The target is a toxin from Desulfuromonadia.

Target sequence: MQEFHYFPTPNFAARLSKIEKHDPPGHARILGVIDRLLKNPGDADGWMHGAFQGRLKKYVGRRDYRLIYHWCELCRKEGKKFEDKCGFCQQVQDNSVVFFEIYHKNEANRI

Starting antibody Fv, numbered sequentially along each chain: VH: QVQLQQPGTDLVKPGASVKLSCKASGYTFTDHRMHWVKQRPGQGLEWIGNIDPDKGSTNQNEKFKNKATLTVDKSSSTAYMHLSSLTSEDSAVYYCAIGTWKLLYWGQGTTLTVSS VL: DIVMTQSQKFMSTSVGDRVSVTCKASQNVANVVAWYQQKPGQSPKALIYSATRRASGVPDRFTGSGSGTDFTLTISDVQSEDLTEYFCEQNYISPYTFGGGTKLEIK

In silico complex, binder last:
């Protein structure tokens, strides 16, 4: 079982903080999914389209939230596929999972 | 139950080298990176680096790049930190620790004294 | 390197009080901050991680808050065993760095 380093973007952290204030049970479910992805980042529910095209998606709980992420080991094995989109490549280690965004299902048209 | 066993003290002379040990038990050794932390009286805590015990790869604080070398022995579930060219500035308590989001399990620390 | 500043080295408090320990990062560390307690002669003990998450077995009187650059550990209903030292840590960007510590003392 592999252990990965938690690397949220500033945007992801800000969104998570807002959810903690307004939906504490949803926040707890999100943290549980983050914990699982740090042990197995390949356990995605699909791929993103649009602005986040090619990055991974994971549903939370009863599918009321979605996480957008990728992990650096895979990205670098694929020739740093997201280097220009991530912006953190030189600052993060191979064993990192980068969390880009979290959104509620009712916000999907803003993604 | 998770334990990280470190020798309590070590006394060495300036200019010498030392190899500090951290024996892990109560978990699968290869599942967690081993971290090393230095604590000098009045200087606080300094992160030295960590090592992936499965692959042997390291992430190190540049400050300690030429001072500390991190290794593991998978067969004995033991992590090592080799400190070279010792000076009085290296006198400190050295901890090993593991954890994903934070350093959750810590050894009791080895007090290293570098004295002539 | 990211500097974590705990501006008060010592704080005076009384049993039963509410006290807040602050920590400021020299640049944005998102929410990737942990808080540790260290009693004399002991190794550090994790209290809070990801700025607000309580580690297992840590009493409810310990709470963490903040994001970005400003972080706070709050202890409500201070107990005598809480009168010891607290460190913040960022493990966002290598090298991971600790604050200088804050010692809680009896008033």
């Amino acid at each position: 079982m592999q252990e990965f380093h938690y690397f949220p973007t500033p945007n992801f952290a800000a969104r998570l903080s807002k959810i903690e204030k307004h939906d504490p049970p949803g926040h707890a479910r999100i943290l549980g999914v983050i914990d699982r992805l740090l042990k197995n980042p390949g356990d995605a529910d699909g791929w993103m389209h649009g602005a986040f095209q090619g990055r991974l998606k994971k549903y939370v709980g009863r599918r009321d939230y979605r996480l957008i992420y990728h992990w650096c080991e895979l990205c670098r094995k694929e020739g740093k596929k997201f280097e220009d989109k991530c912006g953190f490549c030189q600052q993060v280690q191979d064993n990192s999972v980068v969390f880009f965004e979290i959104y509620h299902k009712n916000e999907a048209n803003r993604i | 139950q998770v334990q990280l066993q470190q020798p309590g003290t070590d006394l060495v002379k300036p200019g010498a080298s030392v190899k500090l040990s951290c024996k892990a038990s109560g978990y699968t050794f290869t599942d967690h990176r081993m971290h090393w932390v230095k604590q000098r009286p009045g200087q606080g805590l300094e992160w030295i680096g960590n090592i992936d015990p499965d692959k042997g790869s390291t992430n190190q604080n540049e400050k300690f790049k030429n001072k500390a070398t991190l290794t593991v022995d998978k067969s004995s579930s033991t992590a090592y930190m080799h400190l070279s060219s010792l000076t009085s500035e290296d006198s400190a308590v050295y901890y090993c620790a593991i954890g994903t989001w934070k350093l959750l399990y810590w050894g009791q620390g080895t007090t290293l004294t570098v004295s002539s | 390197d990211i500097v974590m500043t705990q501006s008060q080295k010592f704080m005076s408090t009384s049993v039963g009080d509410r006290v807040s320990v602050t920590c400021k990062a020299s640049q944005n560390v998102a929410n990737v901050v942990a808080w540790y307690q260290q009693k004399p002669g002991q190794s550090p003990k994790a209290l809070i991680y990801s700025a607000t998450r309580r580690a297992s077995g840590v009493p409810d009187r310990f709470t963490g808050s903040g994001s970005g650059t400003d972080f706070t550990l709050t202890i409500s209903d201070v107990q005598s065993e809480d009168l010891t030292e607290y460190f913040c840590e960022q493990n966002y960007i290598s090298p991971y760095t600790f604050g200088g510590g804050t010692k809680l003392e009896i008033k």

All structures and outcomes here are computed, and none has been tested experimentally.

The first variant makes three VL swaps, Asn31Ile, Arg53Pro and Tyr96Arg. Asn31 rests against target Ala13, Arg53 lies on target Leu31 and forms a salt bridge with Asp35, and Tyr96 grazes target His5 and Gln93. Computed binding drops sharply, and the starting design remains the baseline. No reliable pose emerges, though proline cannot supply arginine's salt bridge, which may contribute.

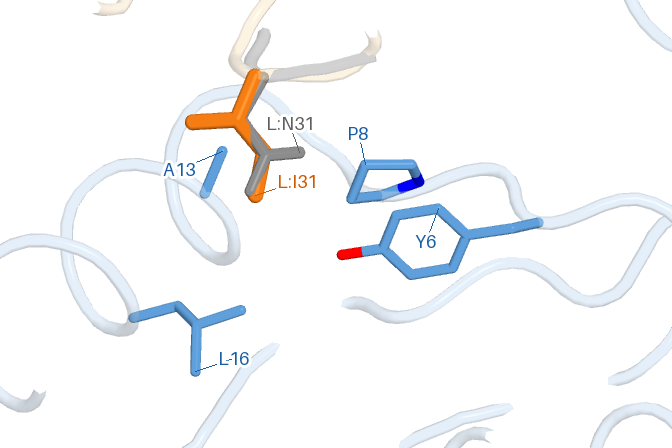
VL Asn31Ile overlaid on the baseline pose near target Tyr6, Pro8, Ala13 and Leu16, with the old side chain gray, the new one orange and the target blue. Only one of the repeated predictions is pictured each time, with dashes for its possible hydrogen bonds; the discussion ignores those that don't recur across predictions.

Next comes VL Tyr96Ile alone, replacing the CDR-L3 ring that skims target His5 and Gln93. It is predicted to bind much more tightly and becomes the baseline. Ile96 makes no lasting target contact, but VH Trp101 gains a backbone hydrogen bond to target Glu3 and VL Arg53 a salt bridge to Glu20, while VH His32 and Arg33 lose contacts. The benefit seems indirect, perhaps from the loops settling differently.

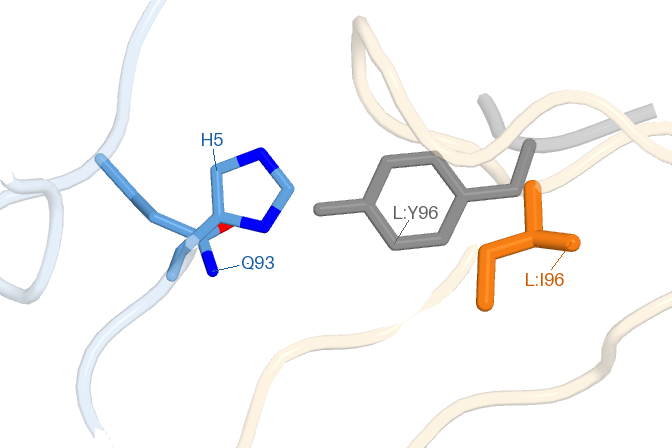
VL Tyr96Ile with target His5 and Gln93.

VH Asp31Ser and His32Lys are now combined with VL Asn31Asp. VH Asp31 hydrogen-bonds to the backbone of target Met1, His32 has no stable partner, and VL Asn31 touches target Ala13. This variant falls far behind in the prediction. Ser31 and Lys32 both engage target Glu3, and VL Asp31 bonds to Tyr6, but the recently gained links to Glu3 and Glu20 disappear. These trades do not clearly explain so large a drop.

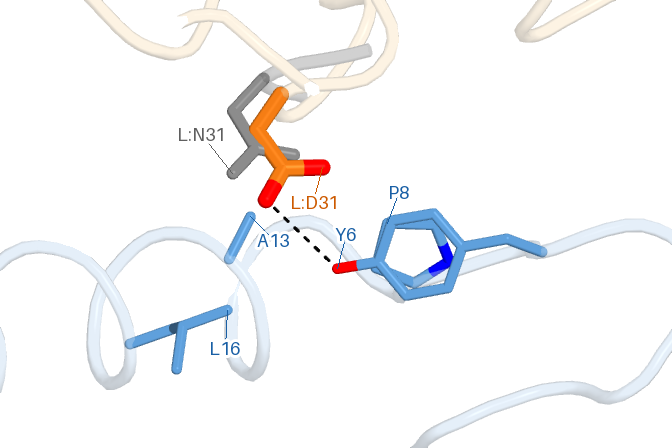
VL Asn31Asp with target Tyr6, Pro8, Ala13 and Leu16.

The following variant pairs VH Thr100Glu with VL Thr52Ala. Thr100 brushes target Glu3, and Thr52 hydrogen-bonds to target Glu20. The pair is expected to hurt badly, and the complex cannot be placed with confidence. Glutamate might repel Glu3, and alanine lacks the hydroxyl that served Glu20.

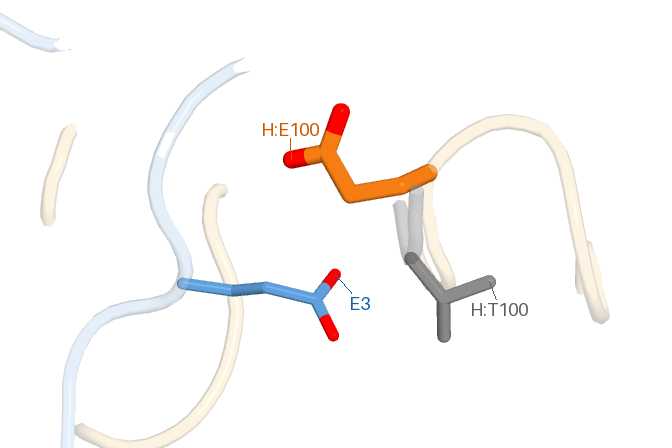
VH Thr100Glu overlaid on the baseline pose beside target Glu3.

VH Thr100His and Trp101Tyr arrive together with VL Ala30Trp. Thr100 sits at the edge of target Glu3, while Trp101 contacts Glu3, Tyr6, Ile34 and Leu38 and hydrogen-bonds to Asp35. Ala30 lightly touches target Pro8, Thr9, Pro10 and Ala13. The result is expected to be a far weaker binder. Without a trustworthy pose, crowding from the new rings at positions 100 and 30 is only a guess.

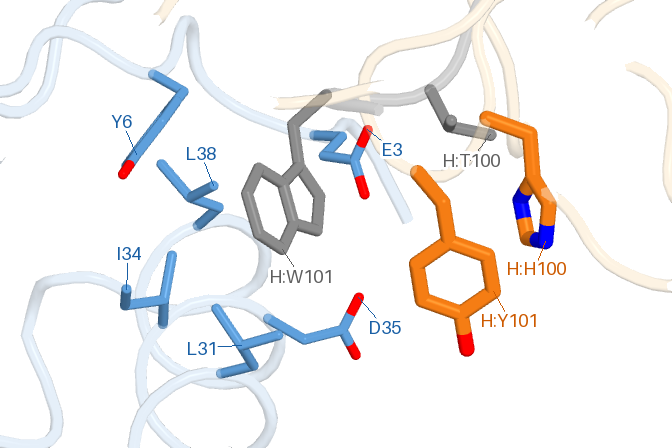
VH Trp101Tyr and Thr100His overlaid on the baseline pose, with target Glu3, Tyr6, Leu31, Ile34, Asp35 and Leu38.

Two VL swaps follow, Asn31Tyr and Tyr92Met. Asn31 meets target Ala13, while Tyr92 covers Phe7 and Pro8 and hydrogen-bonds to His5 and the Pro8 backbone. Computed binding goes down steeply, with no dependable pose. Methionine offers neither ring nor hydroxyl, and tyrosine may be too bulky at position 31.

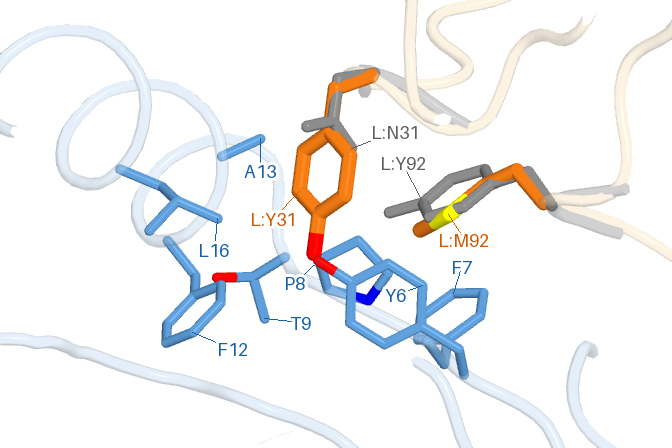
VL Tyr92Met and Asn31Tyr overlaid on the baseline pose, with target Tyr6 through Thr9, Phe12, Ala13 and Leu16.

VH Trp101Gln is tried with VL Ser94Val and Ile96Tyr, which restores the original tyrosine. Trp101 spans target Glu3, Tyr6, Ile34, Asp35 and Leu38, Ser94 just reaches Gln93, and Ile96 has no regular partner. The combination comes out ahead in the prediction, and all three swaps enter the baseline.

Gln101 keeps the contacts with target Tyr6 and Leu38 and the hydrogen bond to Asp35. Val94 nestles against target Gln91 and bonds to it through its backbone, while Tyr96 and VH Asn50 both hydrogen-bond to Gln93. Firmer anchoring of this target loop may explain the gain, and tyrosine's worth at position 96 appears to depend on its neighbours.

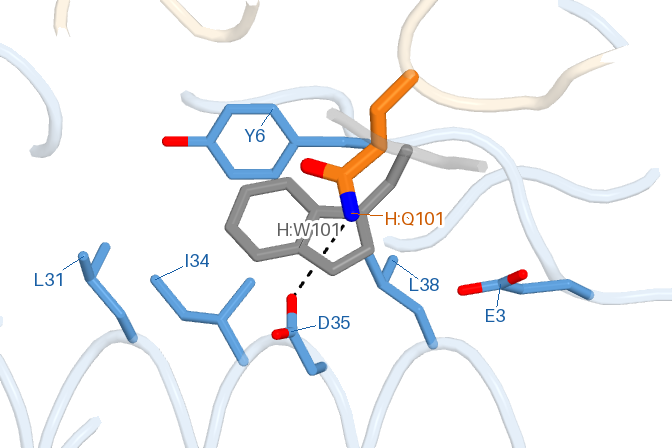
VH Trp101Gln with target Glu3, Tyr6, Leu31, Ile34, Asp35 and Leu38.

Next are VH Arg33Leu, VL Thr52Pro and VL Tyr96Trp. Arg33 skims target Gln2, Gln93 and Asn95, Thr52 grazes Glu20, and Tyr96 hydrogen-bonds to Gln93. Computed binding is essentially unchanged, so the baseline stays. Leu33 settles against target Met1, Pro52 stays marginal, and Trp96 gives up the hydrogen bond. A small gain and a small loss may cancel.

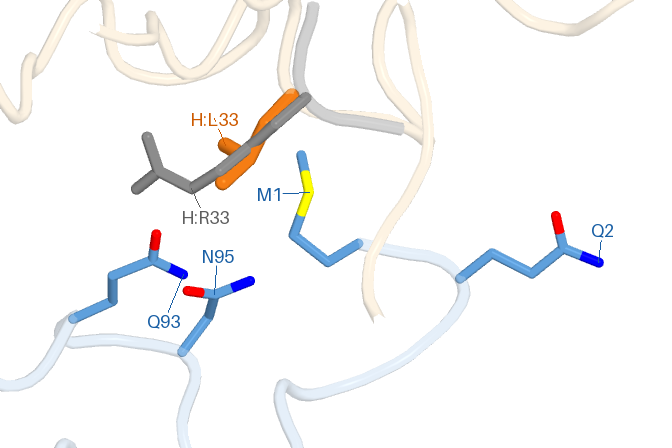
VH Arg33Leu with target Met1, Gln2, Gln93 and Asn95.

Another pair is VH Thr100Lys with VL Asn91His. Thr100 now touches and hydrogen-bonds to target Glu3, and the Asn91 backbone bonds to target His5. The variant is predicted to bind much more weakly. Lys100 reaches Glu3 but forms neither a hydrogen bond nor a salt bridge, so opposite charge alone seems insufficient. His91 keeps its backbone bond, although VL Val94 loses one to target Gln91.

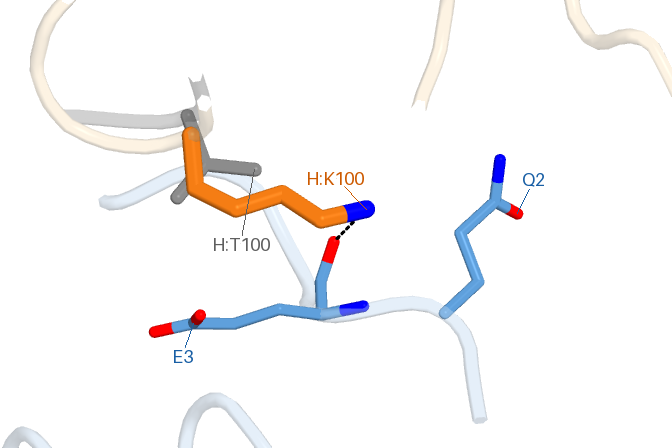
VH Thr100Lys with target Gln2 and Glu3.

VH Asp52His and Asn59His are combined with VL Ile93Gln. Asp52 hydrogen-bonds to target Gln2, Asn59 brushes Gln93, and Ile93 fits against Phe7, Phe88 and Gln91. Computed binding falls a long way. His59 leans on Gln93, but His52 loses the Gln2 bond, and VL Val94 again drops a bond to Gln91. VL Gln93 leaves both target phenylalanines, suggesting that a polar amide suits this greasy patch poorly.

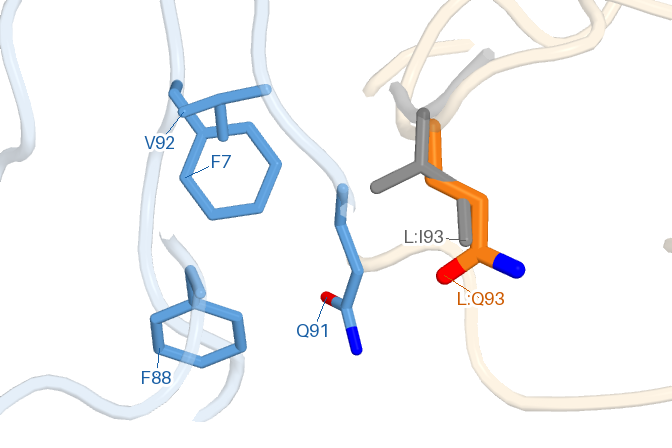
VL Ile93Gln with target Phe7, Phe88, Gln91 and Val92.

VL Tyr92His is a single swap of the ring that lies over target Phe7 and Pro8 and bonds to the Pro8 backbone. It is expected to hurt greatly. Histidine keeps those same contacts, so they do not account for the result. A smaller, more polar ring may support CDR-L3 less well, since Val94 loses a bond to target Gln91.

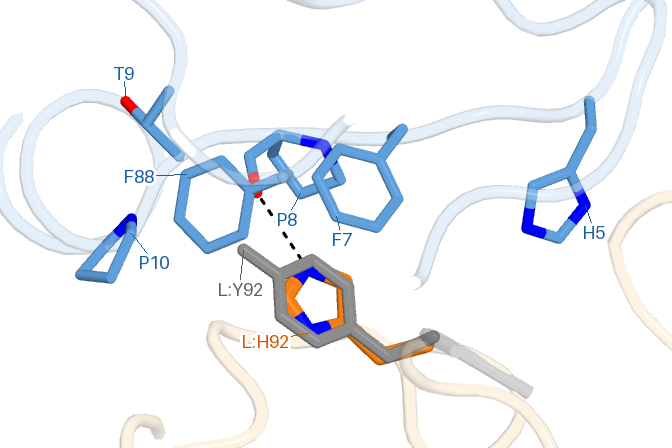
VL Tyr92His with target His5, Phe7 through Pro10, and Phe88.

VH Asp31Ser and VL Asn31Asp return, this time without His32Lys. VH Asp31 bonds to the backbone of target Met1, and VL Asn31 touches Tyr6 and Ala13 and hydrogen-bonds to Tyr6. The pair is expected to help, and both swaps are carried forward. Ser31 makes a backbone-to-backbone bond with target Gln2, while VL Asp31 retains asparagine's contacts. Carboxylate may accept the Tyr6 hydrogen bond better, but either swap could be responsible.

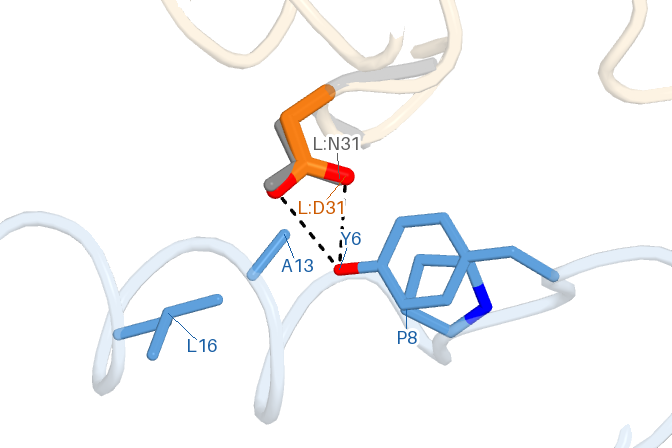
VL Asn31Asp with target Tyr6, Pro8, Ala13 and Leu16.

VH His32Lys then comes alone, at a residue that now touches and hydrogen-bonds to target Gln2. The prediction comes out about level, and histidine stays. Lysine only grazes Gln2, so that bond appears dispensable. These same three swaps fared badly with VH Trp101, VL Ser94 and VL Ile96 in place, which suggests that the background matters.

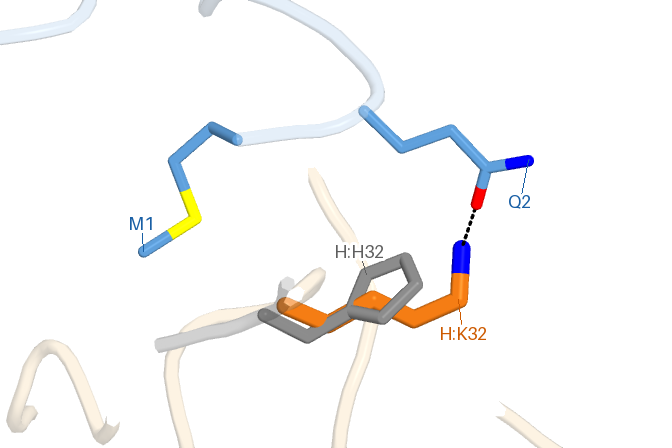
VH His32Lys with target Met1 and Gln2.

VL Asp31Gly is paired with Tyr92Phe. Asp31 contacts target Tyr6 and Ala13, and Tyr92 engages Phe7 and Pro8, each making a hydrogen bond. This is expected to be a weaker binder and is set aside. Glycine loses hold of the target, while phenylalanine touches Phe7 and Phe88 but leaves Pro8. The two missing hydrogen bonds are a plausible cause.

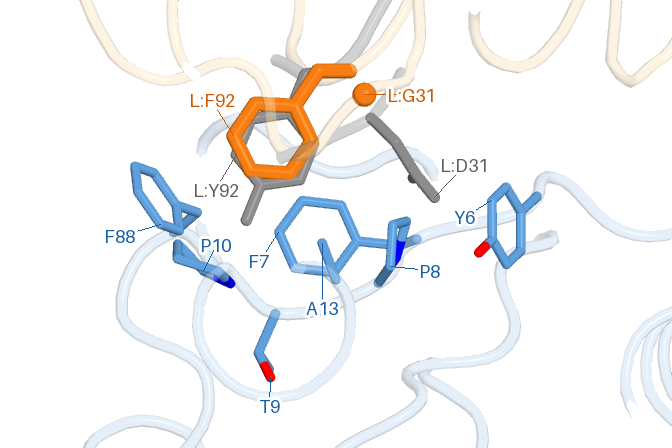
VL Tyr92Phe and Asp31Gly with target Tyr6 through Pro10, Ala13 and Phe88.

In CDR-L2, VL Ser50Asn accompanies Arg53Lys. Ser50 rests on target Tyr6, and Arg53 lies along Leu31 while pairing with Asp35. Computed binding goes down. Asn50 still meets Tyr6 and Lys53 keeps the salt bridge, but the Leu31 contact vanishes, as does VH Gln101's packing on Tyr6. Arginine may therefore contribute shape as well as charge.

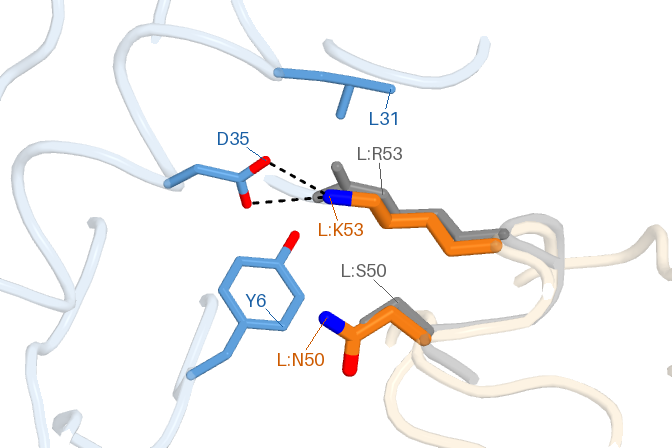
VL Arg53Lys and Ser50Asn with target Tyr6, Leu31 and Asp35.

The best design carries VH Asp31Ser and Trp101Gln with VL Asn31Asp and Ser94Val. It has a confidently modelled interface and is predicted to bind far more tightly than the starting antibody.

Final sequence: VH: QVQLQQPGTDLVKPGASVKLSCKASGYTFTSHRMHWVKQRPGQGLEWIGNIDPDKGSTNQNEKFKNKATLTVDKSSSTAYMHLSSLTSEDSAVYYCAIGTQKLLYWGQGTTLTVSS VL: DIVMTQSQKFMSTSVGDRVSVTCKASQNVADVVAWYQQKPGQSPKALIYSATRRASGVPDRFTGSGSGTDFTLTISDVQSEDLTEYFCEQNYIVPYTFGGGTKLEIK

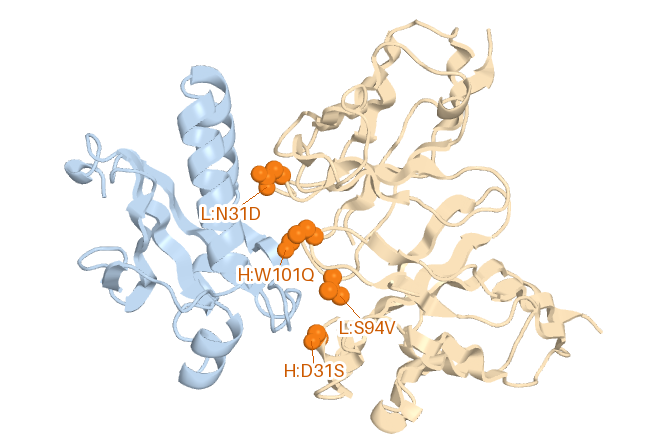
The final complex, with the target pale blue, the binder pale orange and side chains that differ from the start as orange spheres.

The predictions favor a binder that follows the target's N-terminal stretch. Small polar residues at VH 31 and 100 suit target Gln2 and Glu3, and VH Gln101 hydrogen-bonds to Phe4 and Tyr6. VL Asp31 also bonds to Tyr6, and VL Tyr92 supplies both ring and hydroxyl at Phe7 and Pro8. Around target Phe88, Gln91 and Gln93, they favor hydrophobic VL Ile93 and Val94, with polar partners for Gln93 nearby. VL Arg53 serves both Leu31 and Asp35.

The clearest thing to avoid is histidine at VL 92. Other replacements there, larger or charged residues at VH 100, and bulky ones at VL 31 also look unfavorable, though they appear only in combinations. VH 32 is more forgiving, and any swap is best judged in the design that will carry it.